# Walking a Minibinder Across the Tryptophan Face of CopC

The target is CopC, a bacterial copper resistance protein; proteins of this family bind copper in the periplasm. The binder is a 78-residue minibinder, altered a few residues at a time, with each mutant compared against the best design so far, the incumbent. All structures and binding effects here are a prediction model's reasonable guesses, not laboratory results.

Target sequence: MDIKHLVAATAALLSVSSFTATAADVAPPSAKAVRGASTYVEVENEPPPRLFVDAPLPEGLAIGVVWIQYRVENLRIVPVFGAGATKVSPRVGHLHITVDNLPWWWADASDNNTIDIAGLPAGEHTVRIELVNPNHKIYATRYVKFNLPVALQHEFHDKEHAHQ

Starting binder sequence: SVMEEILEKIAEIAEEAGLTPEQYEQMERQFRAKLRRVPNLEEVLEFLDENFEEFKREAKEKGEVFFPFYLPFFLPGR

The predicted pose of the binder on its target:
């Protein structure tokens, strides 16, 4: 009885480690709960895609760089382009970034939760961020306005301009 | 360098678009910053070479420069 209970208690201790790993009470969140649905499972009647952007991070502005955090709902940001990809399920797309309505811009398909904009002169700026399908049809547009300070901008510009 | 070759081709595209020197300078600083984060600049150059005439034609037609930094290797967060 004591030896069998001791062995059972030792096995129960190891099993308790397994049980503590099992319990719905203590289990870490699943991959699905944290990362969402599989990209291989089609979705019917997807809700409209949405774009949310924050004001630029103050710590970036203080050193003359612009870091704009964003998140997207009901669209996966992936580097898939062209008319043939517009019907992919779950929905895919990317961002378009334009600074100060200037005649140059770029696509961002990184899904890195932050848009990085460097090399702007001191002063007031406006960034237009567009959420688009793979064939560049616009789902949503957001504008972010901010000021870049002169002193840190000059120091940063000199270092960047002197690059190689 | 491969980066300078890429930027030189982008400069030709910008000429086709009619960018002012100031607009080009701002664009070049921004695109250079993006290219610094690219692990394989040879792939960017190859892509640019393969599509160079189309990029120039589109830039001339629209009066703007678009560069598709949509390859997963171009962007920060690594």
């Amino acid at each position: 009885m004591d030896i069998k209970h001791l062995v059972a208690a030792t096995a129960a201790l190891l099993s308790v480690s397994s049980f503590t790993a099992t319990a719905a009470d203590v289990a870490p969140p699943s991959a699905k709960a944290v990362r969402g649905a599989s990209t291989y499972v089609e979705v019917e009647n997807e809700p409209p895609p949405r774009l949310f952007v924050d004001a630029p991070l103050p710590e970036g502005l203080a050193i003359g760089v612009v870091w704009i955090q964003y998140r997207v709902e009901n669209l996966r940001i992936v580097p898939v382009f062209g008319a043939g990809a517009t019907k992919v399920s779950p929905r895919v797309g990317h961002l378009h970034i334009t600074v100060d309505n200037l005649p140059w811009w770029w696509a961002d398909a990184s899904d890195n939760n932050t848009i990085d904009i460097a090399g702007l002169p001191a002063g007031e700026h406006t960034v237009r961020i567009e959420l688009v399908n793979p064939n560049h049809k616009i789902y949503a547009t957001r504008y972010v306005k901010f000021n870049l300070p002169v002193a840190l901008q000059h120091e940063f510009h000199d270092k960047e301009h002197a690059h190689q | 360098s491969v980066m300078e070759e890429i930027l030189e081709k982008i400069a030709e595209i910008a000429e086709e678009a009619g960018l002012t020197p100031e607009q080009y300078e701002q664009m070049e600083r921004q695109f250079r910053a993006k290219l610094r984060r690219v692990p394989n600049l040879e792939e960017v150059l190859e892509f640019l070479d393969e599509n160079f005439e189309e990029f120039k034609r589109e830039a001339k037609e629209k009066g703007e420069v678009f560069f598709p930094f949509y390859l997963p290797f171009f962007l920060p967060g690594r």

The site centers on a target strand, Trp104 to Asp108, with three consecutive tryptophans. Around it lie a second strand segment (Asp116 and Ile117) and loops contributing Phe81, Leu102, Pro103, Ala118, Gly119, Leu120 and Pro121. The surface is therefore largely greasy and aromatic, with an acidic residue at Asp116 and backbone groups open to hydrogen bonding.

## Trial 1: p.Gln23Glu, p.Glu58Met, p.Val65Leu and p.Tyr70Asn

This mutant combined p.Gln23Glu, p.Glu58Met, p.Val65Leu and p.Tyr70Asn. Together the changes were predicted to weaken binding strongly, so the starting design remained the incumbent. Binder Val65 had paired backbone to backbone with target Pro103 and Trp105; Leu65 kept only faint contact with Trp104 and Trp105. Residue 23 lost its backbone hydrogen bond to Trp104. Asn70 exchanged Tyr70's packing on Phe81, Ala107 and Ala109 for a hydrogen bond to Asp108. Residue 58 had no steady contact before or after. The binder also shifted, and the lost backbone pairing may have contributed, though no single change can be blamed.

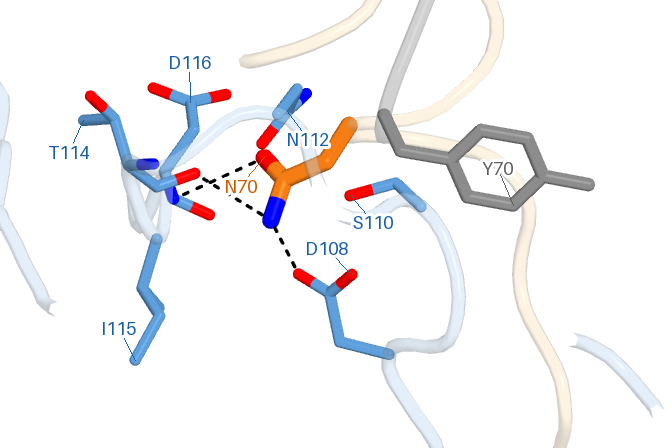
Close-up of p.Tyr70Asn, with the old binder laid onto the new pose, near target residues Asp108, Ser110, Asn112, Thr114, Ile115 and Asp116 (old side chain gray, new one orange, target blue). Dashes in these pictures mark polar contacts in a single prediction; the discussion ignores those that don't recur across predictions.

## Trial 2: p.Gln30Asn and p.Pro76Ala

The next mutant carried p.Gln30Asn and p.Pro76Ala. The pair was expected to enhance affinity, and both changes were carried forward in a new incumbent. On helix 2, Asn30 kept Gln30's packing on target Trp104 and Trp106 and its side-chain hydrogen bond to the backbone of Ala118, while giving up packing on Ile117 and Ala118. Binder Phe67 gained backbone pairing with Ala107, and Tyr70 gained packing on Ser110. Residue 76 touched nothing steadily in either design. Perhaps the shorter amide suited the space better while keeping its polar bond.

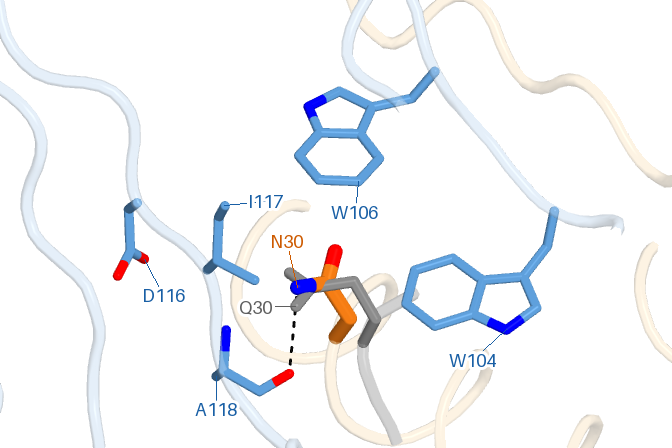
Close-up of p.Gln30Asn near target residues Trp104, Trp106, Asp116, Ile117 and Ala118.

## Trial 3: p.Glu64Phe and p.Val65Glu

Here p.Glu64Phe and p.Val65Glu were made side by side. The double mutant was computed to be highly unfavorable, and the incumbent stayed. Glu64 had packed on target Pro103 and Trp105, and Val65 had packed on Trp104 while pairing through its backbone with Pro103 and Trp105. The model could not place the mutant reliably, so its new contacts cannot be read. A charged Glu65 facing greasy Trp104 is a likely part of the problem.

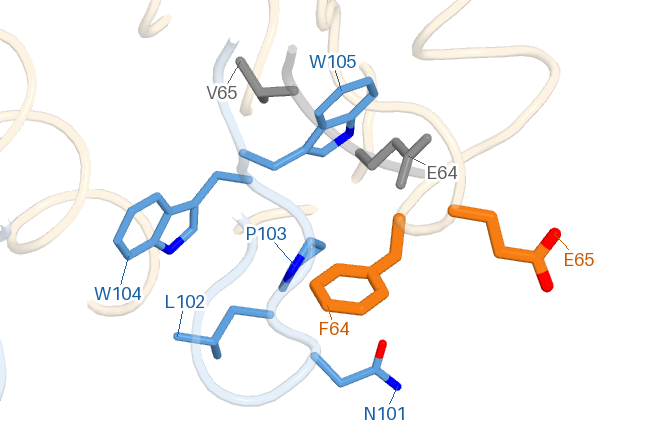
Close-up of p.Val65Glu and p.Glu64Phe, laid onto the earlier design's pose, near target residues Asn101, Leu102, Pro103, Trp104 and Trp105.

## Trial 4: p.Gln26Thr, p.Arg37His, p.Gly63Trp and p.Glu64Phe

This mutant joined p.Gln26Thr, p.Arg37His, p.Gly63Trp and p.Glu64Phe. It was predicted to weaken binding by a large margin, leaving the incumbent in place. Before the changes, Arg37 formed a salt bridge with target Asp116, Glu64 packed on Pro103 and Trp105, Gln26 lightly touched Leu102, Trp104, Gly119 and Pro121, and Gly63 grazed Pro103. No trustworthy pose emerged afterwards. Replacing tiny Gly63 with bulky tryptophan may have crowded the loop, but the four effects cannot be separated.

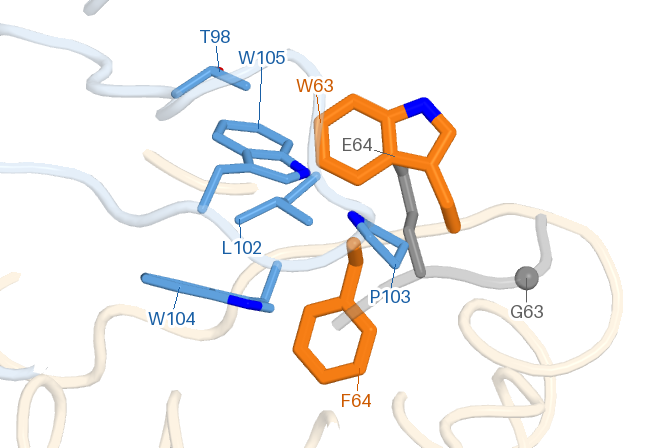
Close-up of p.Gly63Trp and p.Glu64Phe, laid onto the earlier design's pose, near target residues Thr98, Leu102, Pro103, Trp104 and Trp105.

## Trial 5: p.Leu19Ile and p.Phe69Tyr

Two conservative changes came next, p.Leu19Ile and p.Phe69Tyr. Despite their modesty, they were expected to reduce affinity greatly, and neither was kept. Ile19 still packed on target Pro103, as Leu19 had. Tyr69 made only slight contact with Trp106, where Phe69 had packed firmly. The added polar hydroxyl may suit this greasy spot poorly, yet the contacts hardly account for so large a drop.

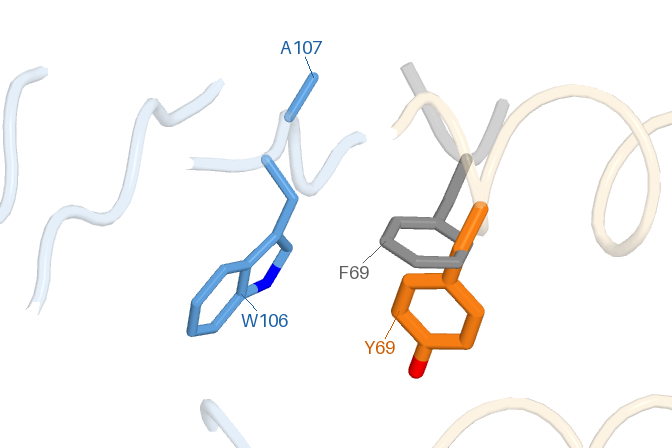
Close-up of p.Phe69Tyr near target residues Trp106 and Ala107.

## Trial 6: p.Met27Phe, p.Asn30Gln, p.Val65Leu and p.Phe66Leu

The mutant contained p.Met27Phe, p.Asn30Gln, p.Val65Leu and p.Phe66Leu. As a set, these were computed to be strongly unfavorable, so the incumbent held. Phe27 still packed on target Trp104, and Leu65 kept both its packing there and its backbone pairing. Gln30, however, lost Trp106 and the bond to Ala118's backbone, gaining Leu120. Leu66 lost Ala107, binder Phe31 lost Trp104 and Trp106, and Phe67 lost its pairing with Ala107. Less aromatic coverage of the tryptophans is a plausible cause.

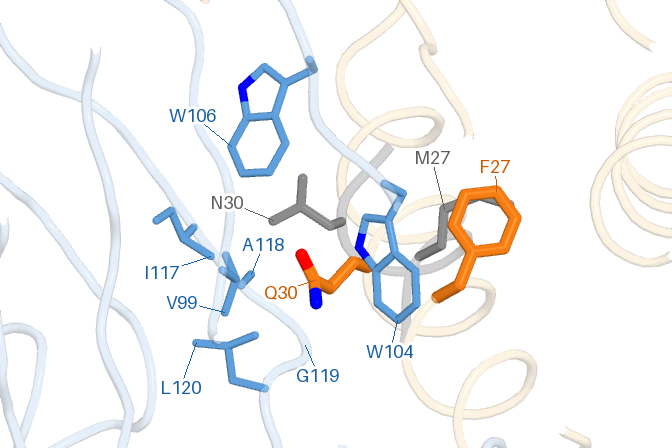
Close-up of p.Asn30Gln and p.Met27Phe near target residues Val99, Trp104, Trp106, Ile117, Ala118, Gly119 and Leu120.

## Trial 7: p.Leu19Met, p.Glu28Lys, p.Asn30Gln and p.Lys34Arg

In this mutant, p.Leu19Met, p.Glu28Lys, p.Asn30Gln and p.Lys34Arg were combined. Binding was predicted to weaken severely, and the incumbent was unchanged. Met19 added target Trp104 to its contact with Pro103, Arg34 retained Lys34's packing on Trp106 and bond to Asp116's backbone, and residue 28 stayed clear of the target. Gln30 again lost Trp106 and its bond to Ala118. The binder shifted, with Phe31 leaving Trp106 and Val65 leaving Trp104, despite new packing by Gln26, Ala33 and Phe67. The longer Gln30 may have contributed.

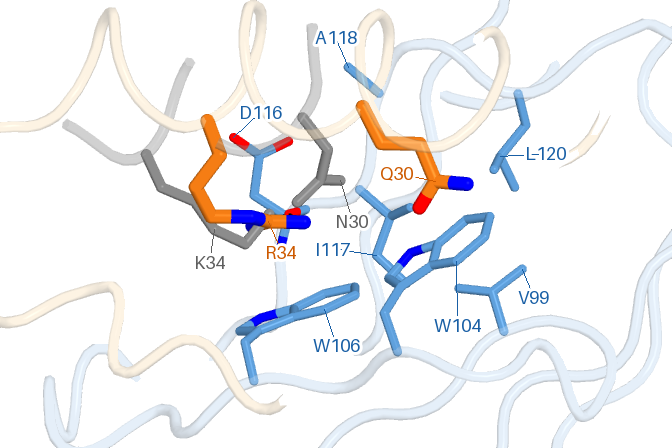
Close-up of p.Asn30Gln and p.Lys34Arg near target residues Val99, Trp104, Trp106, Asp116, Ile117, Ala118 and Leu120.

## Trial 8: p.Met27Ala, p.Arg37Leu, p.Glu64Gly and p.Phe73Tyr

Next came p.Met27Ala, p.Arg37Leu, p.Glu64Gly and p.Phe73Tyr. This combination was expected to reduce affinity sharply and was set aside. In the incumbent, Met27 packed on target Trp104, Arg37 bridged to Asp116, Glu64 packed on Pro103 and Trp105, and Phe73 lightly met Pro79 and Phe81. The mutant's placement was too uncertain to compare. Alanine and glycine offer much less side chain for contact, which probably hurt.

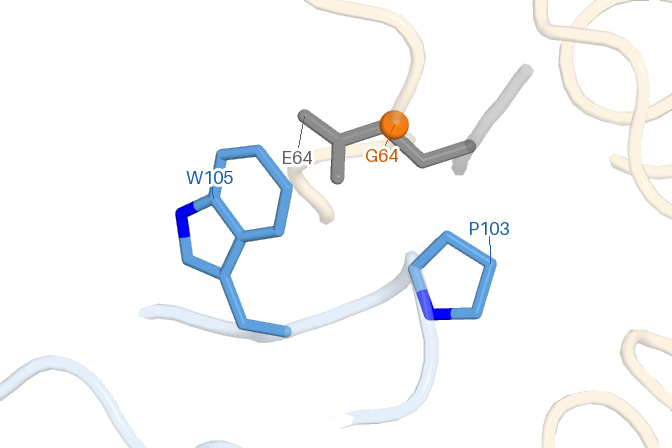
Close-up of p.Glu64Gly near target residues Pro103 and Trp105.

## Trial 9: p.Glu22Arg, p.Gln26Val, p.Met27Trp and p.Phe73Met

The changes were p.Glu22Arg, p.Gln26Val, p.Met27Trp and p.Phe73Met. Their joint effect was computed to be very unfavorable, and the incumbent survived. Met27 had packed on target Trp104; Gln26 and Phe73 had made only light contacts, and Glu22 none that lasted. With no dependable pose for the mutant, the cause stays open, though Trp27 may simply be too large for the place Met27 occupied.

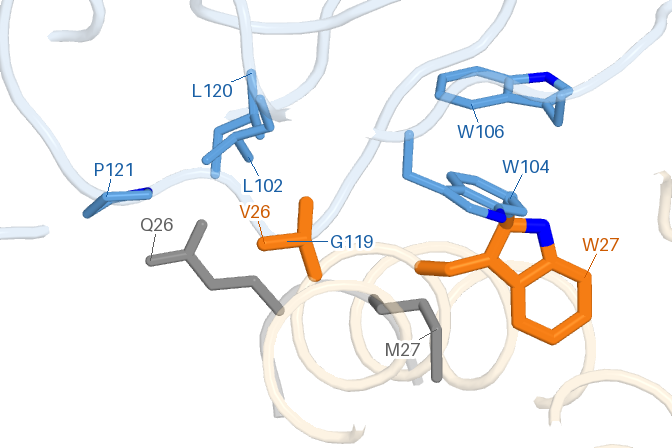
Close-up of p.Gln26Val and p.Met27Trp near target residues Leu102, Trp104, Trp106, Gly119, Leu120 and Pro121.

## Trial 10: p.Gln26Thr and p.Asn30Arg

This double mutant paired p.Gln26Thr with p.Asn30Arg. It was predicted to weaken binding heavily, and the incumbent carried on. Asn30 had packed on target Trp104 and Trp106 and bonded to Ala118's backbone, with Gln26 brushing the surface nearby. The model found no settled arrangement for the replacements. A long, charged arginine is a doubtful substitute for a compact amide here, but Thr26 changed too.

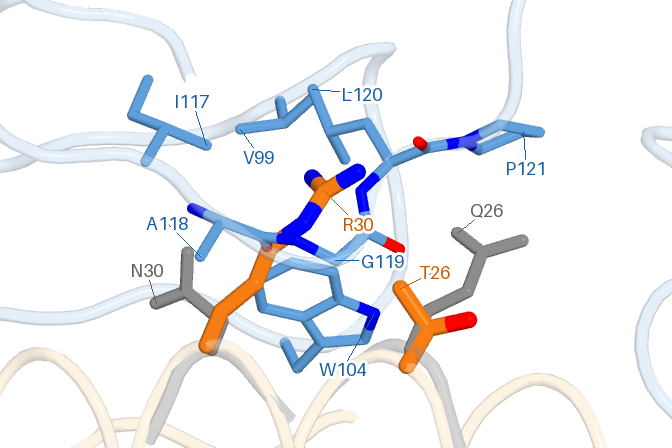
Close-up of p.Asn30Arg and p.Gln26Thr, laid onto the earlier design's pose, near target residues Val99, Trp104, Ile117, Ala118, Gly119, Leu120 and Pro121.

## Trial 11: p.Glu64Met and p.Pro72Phe

Loop residue 64 changed again, in p.Glu64Met, alongside p.Pro72Phe. The result was expected to reduce affinity by a wide margin, so neither change was adopted. Glu64 had packed on target Pro103 and Trp105, while Pro72 had just grazed Pro79. The mutant's pose was unreliable. Methionine lacks glutamate's charge, which may matter at this edge of the site.

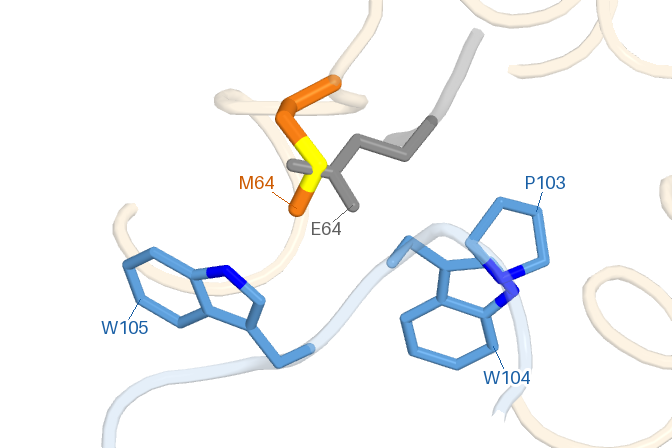
Close-up of p.Glu64Met near target residues Pro103, Trp104 and Trp105.

## Trial 12: p.Phe66Met and p.Tyr70Met

Two aromatics gave way to methionine in p.Phe66Met and p.Tyr70Met. The exchange was computed to be markedly unfavorable, and the incumbent remained. Phe66 had packed on target Trp105, Trp106 and Ala107; Met66 held only Trp105. Met70 lost Tyr70's contact with Ser110. The binder shifted, Phe31 left Trp106, and Phe67 lost its pairing with Ala107, while Leu19 gained Trp104. Losing the aromatic ring at 66 probably cost some of the packing.

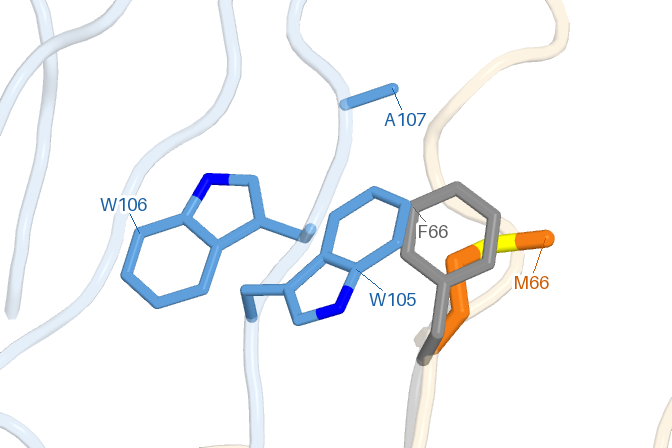
Close-up of p.Phe66Met near target residues Trp105, Trp106 and Ala107.

## Trial 13: p.Phe66Tyr and p.Phe73Tyr

Both p.Phe66Tyr and p.Phe73Tyr added a hydroxyl to a phenylalanine. Binding was predicted to weaken greatly, and the incumbent kept its place. Tyr66 held target Trp105 and Ala107 but lost Trp106, whereas Tyr73 packed more firmly on Pro79. The pose moved, and Tyr70 came away from Ser110. The extra polarity at 66 may be unwelcome against the tryptophans.

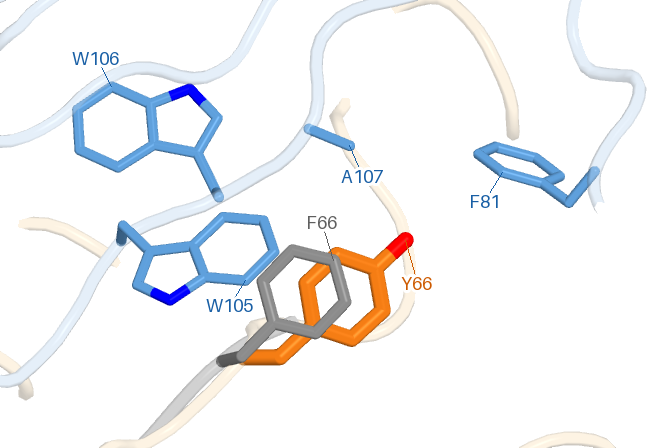
Close-up of p.Phe66Tyr near target residues Phe81, Trp105, Trp106 and Ala107.

## Trial 14: p.Tyr24Phe, p.Asn30Val, p.Lys34Val and p.Arg37Asn

Four helix 2 changes were grouped: p.Tyr24Phe, p.Asn30Val, p.Lys34Val and p.Arg37Asn. Affinity was expected to stay about the same, so the incumbent was not replaced. Val30 and Val34 kept their packing on the target's tryptophans but lost their bonds to the backbones of Ala118 and Asp116. Asn37 made a hydrogen bond to Asp116 in place of the salt bridge, and residue 24 had no steady contact throughout. New packing by Gln26 on Trp104, Ala33 on Ala118 and Phe66 on His136 may have offset the lost polar contacts.

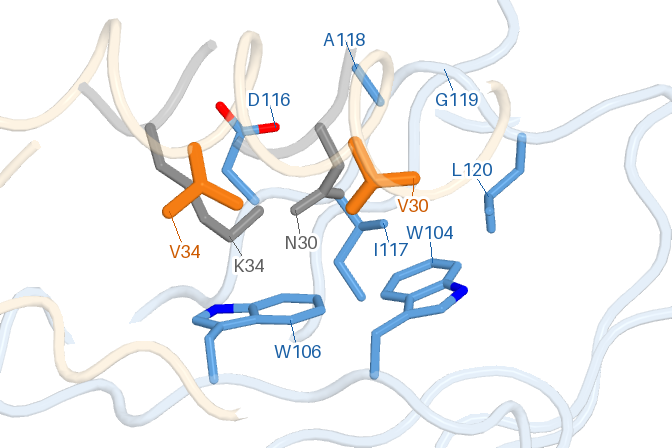
Close-up of p.Asn30Val and p.Lys34Val near target residues Trp104, Trp106, Asp116, Ile117, Ala118, Gly119 and Leu120.

## Trial 15: p.Phe31Gly and p.Phe67His

The mutant carried p.Phe31Gly and p.Phe67His. It was computed to be strongly unfavorable, and the incumbent stood. Phe31 had packed on target Trp104 and Trp106; Gly31 made no steady contact. His67 packed on those same tryptophans and kept its backbone pairing with Trp105, but not with Ala107. The binder shifted, and Asn30 lost Trp106. Removing a whole aromatic side chain at 31 is a reasonable suspect.

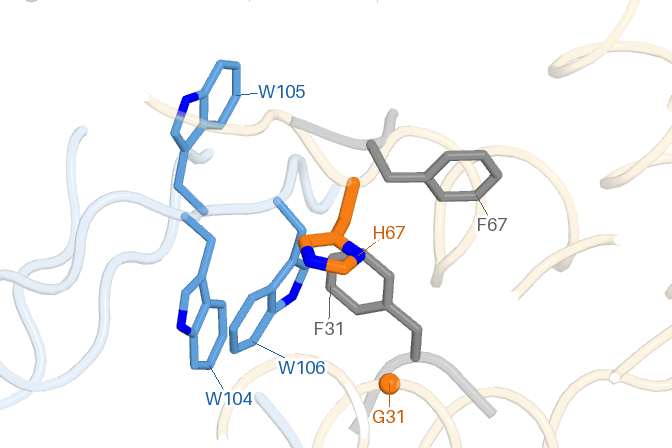
Close-up of p.Phe67His and p.Phe31Gly near target residues Trp104, Trp105 and Trp106.

## Trial 16: p.Gln26Met, p.Lys34His, p.Pro68Asn and p.Tyr70Asn

This set comprised p.Gln26Met, p.Lys34His, p.Pro68Asn and p.Tyr70Asn. It was predicted to strengthen binding, and all four changes entered a new incumbent. Met26 turned Gln26's light touch into packing on target Leu102, Trp104, Leu120 and Pro121. His34 preserved Lys34's contacts with Trp106 and Asp116's backbone. Asn68 packed on Phe81 and Ala107, and Asn70 bonded to Ala109's backbone. Greasy Met26 on a greasy patch is a likely contributor, though the four were not tested apart.

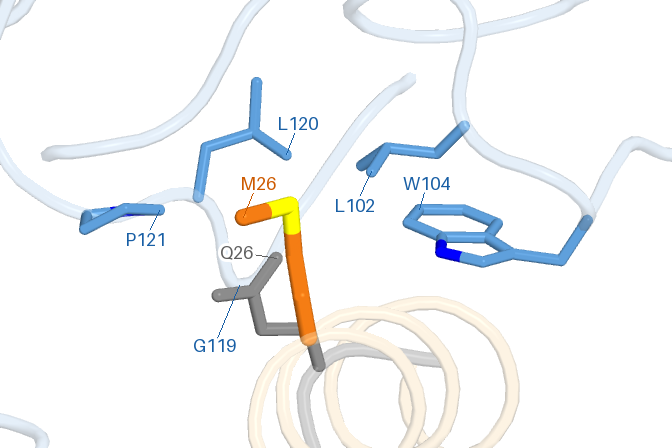
Close-up of p.Gln26Met near target residues Leu102, Trp104, Gly119, Leu120 and Pro121.

## Trial 17: p.Glu64Leu and p.Leu71Trp

The changes here were p.Glu64Leu and p.Leu71Trp. Together they were expected to reduce affinity drastically, and the incumbent was retained. Glu64 had packed on target Pro103 and Trp105 and hydrogen-bonded to Trp105; Leu71 had packed on Phe81. No convincing pose was found for the mutant. Leucine's side chain cannot hydrogen-bond as glutamate's can, which may explain part of the loss.

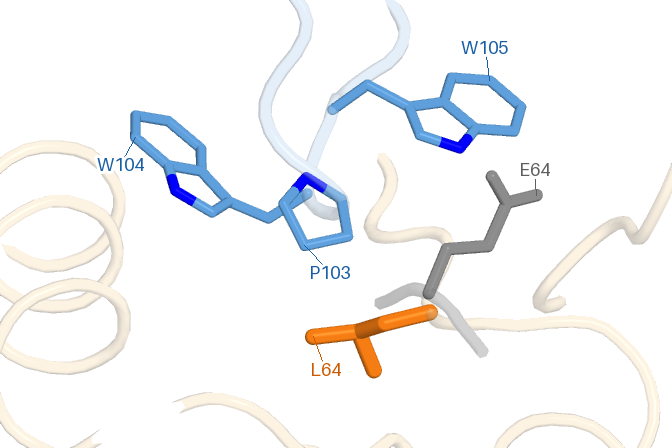
Close-up of p.Glu64Leu, laid onto the earlier design's pose, near target residues Pro103, Trp104 and Trp105.

## The final design

The best design was the mutant from Trial 16, which also carried p.Gln30Asn and p.Pro76Ala from Trial 2. It was predicted to bind far more strongly than the starting design.

Final binder sequence: SVMEEILEKIAEIAEEAGLTPEQYEMMERNFRAHLRRVPNLEEVLEFLDENFEEFKREAKEKGEVFFNFNLPFFLAGR

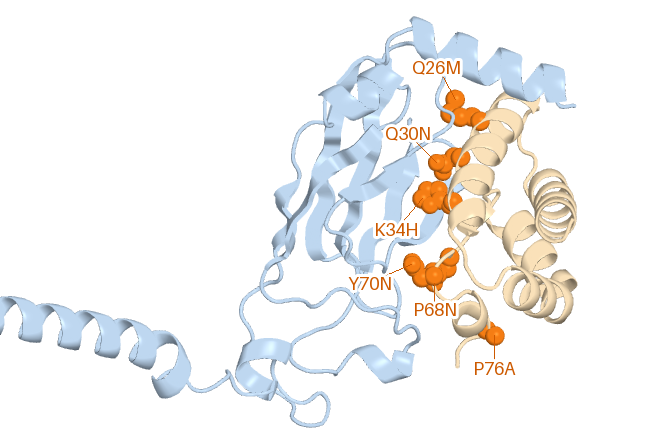
The whole final complex, with the target pale blue, the binder pale orange, and the side chains that differ from the start shown as orange spheres.

## What this target wants from a binder

The predictions favor a greasy, aromatic binder face over the target's Trp104, Trp105 and Trp106. Phe31 and Phe66 supply much of it, with Met27 on Trp104 and Phe69 on Trp106. Every replacement tried at these positions sat in a much weaker mutant, always with other changes present. At position 26, methionine appeared in a successful set, while threonine and valine appeared only in failures.

Polar groups appear to work best at the edges. Asparagine is favored at 30, where it packs and also bonds to Ala118's backbone; valine was tolerated in one group. Lysine or histidine at 34 can reach Asp116's backbone. Arg37 forms a salt bridge with Asp116, yet the neutral result with Asn37 suggests that this bridge is not strictly required. Glu64 looks worth keeping: phenylalanine, glycine, methionine and leucine all accompanied large predicted losses. Asn70 appeared in both a poor set and a good one, so its value seems to depend on its surroundings.

Residues 65 and 67 pair with the target strand through their backbones, so the predictions favor keeping that stretch in register. Best avoided are a charge at 65, added hydroxyls at 66 and 69, and the loss of large side chains facing the tryptophans. These remain cautious lessons, because nearly every change was tested in company.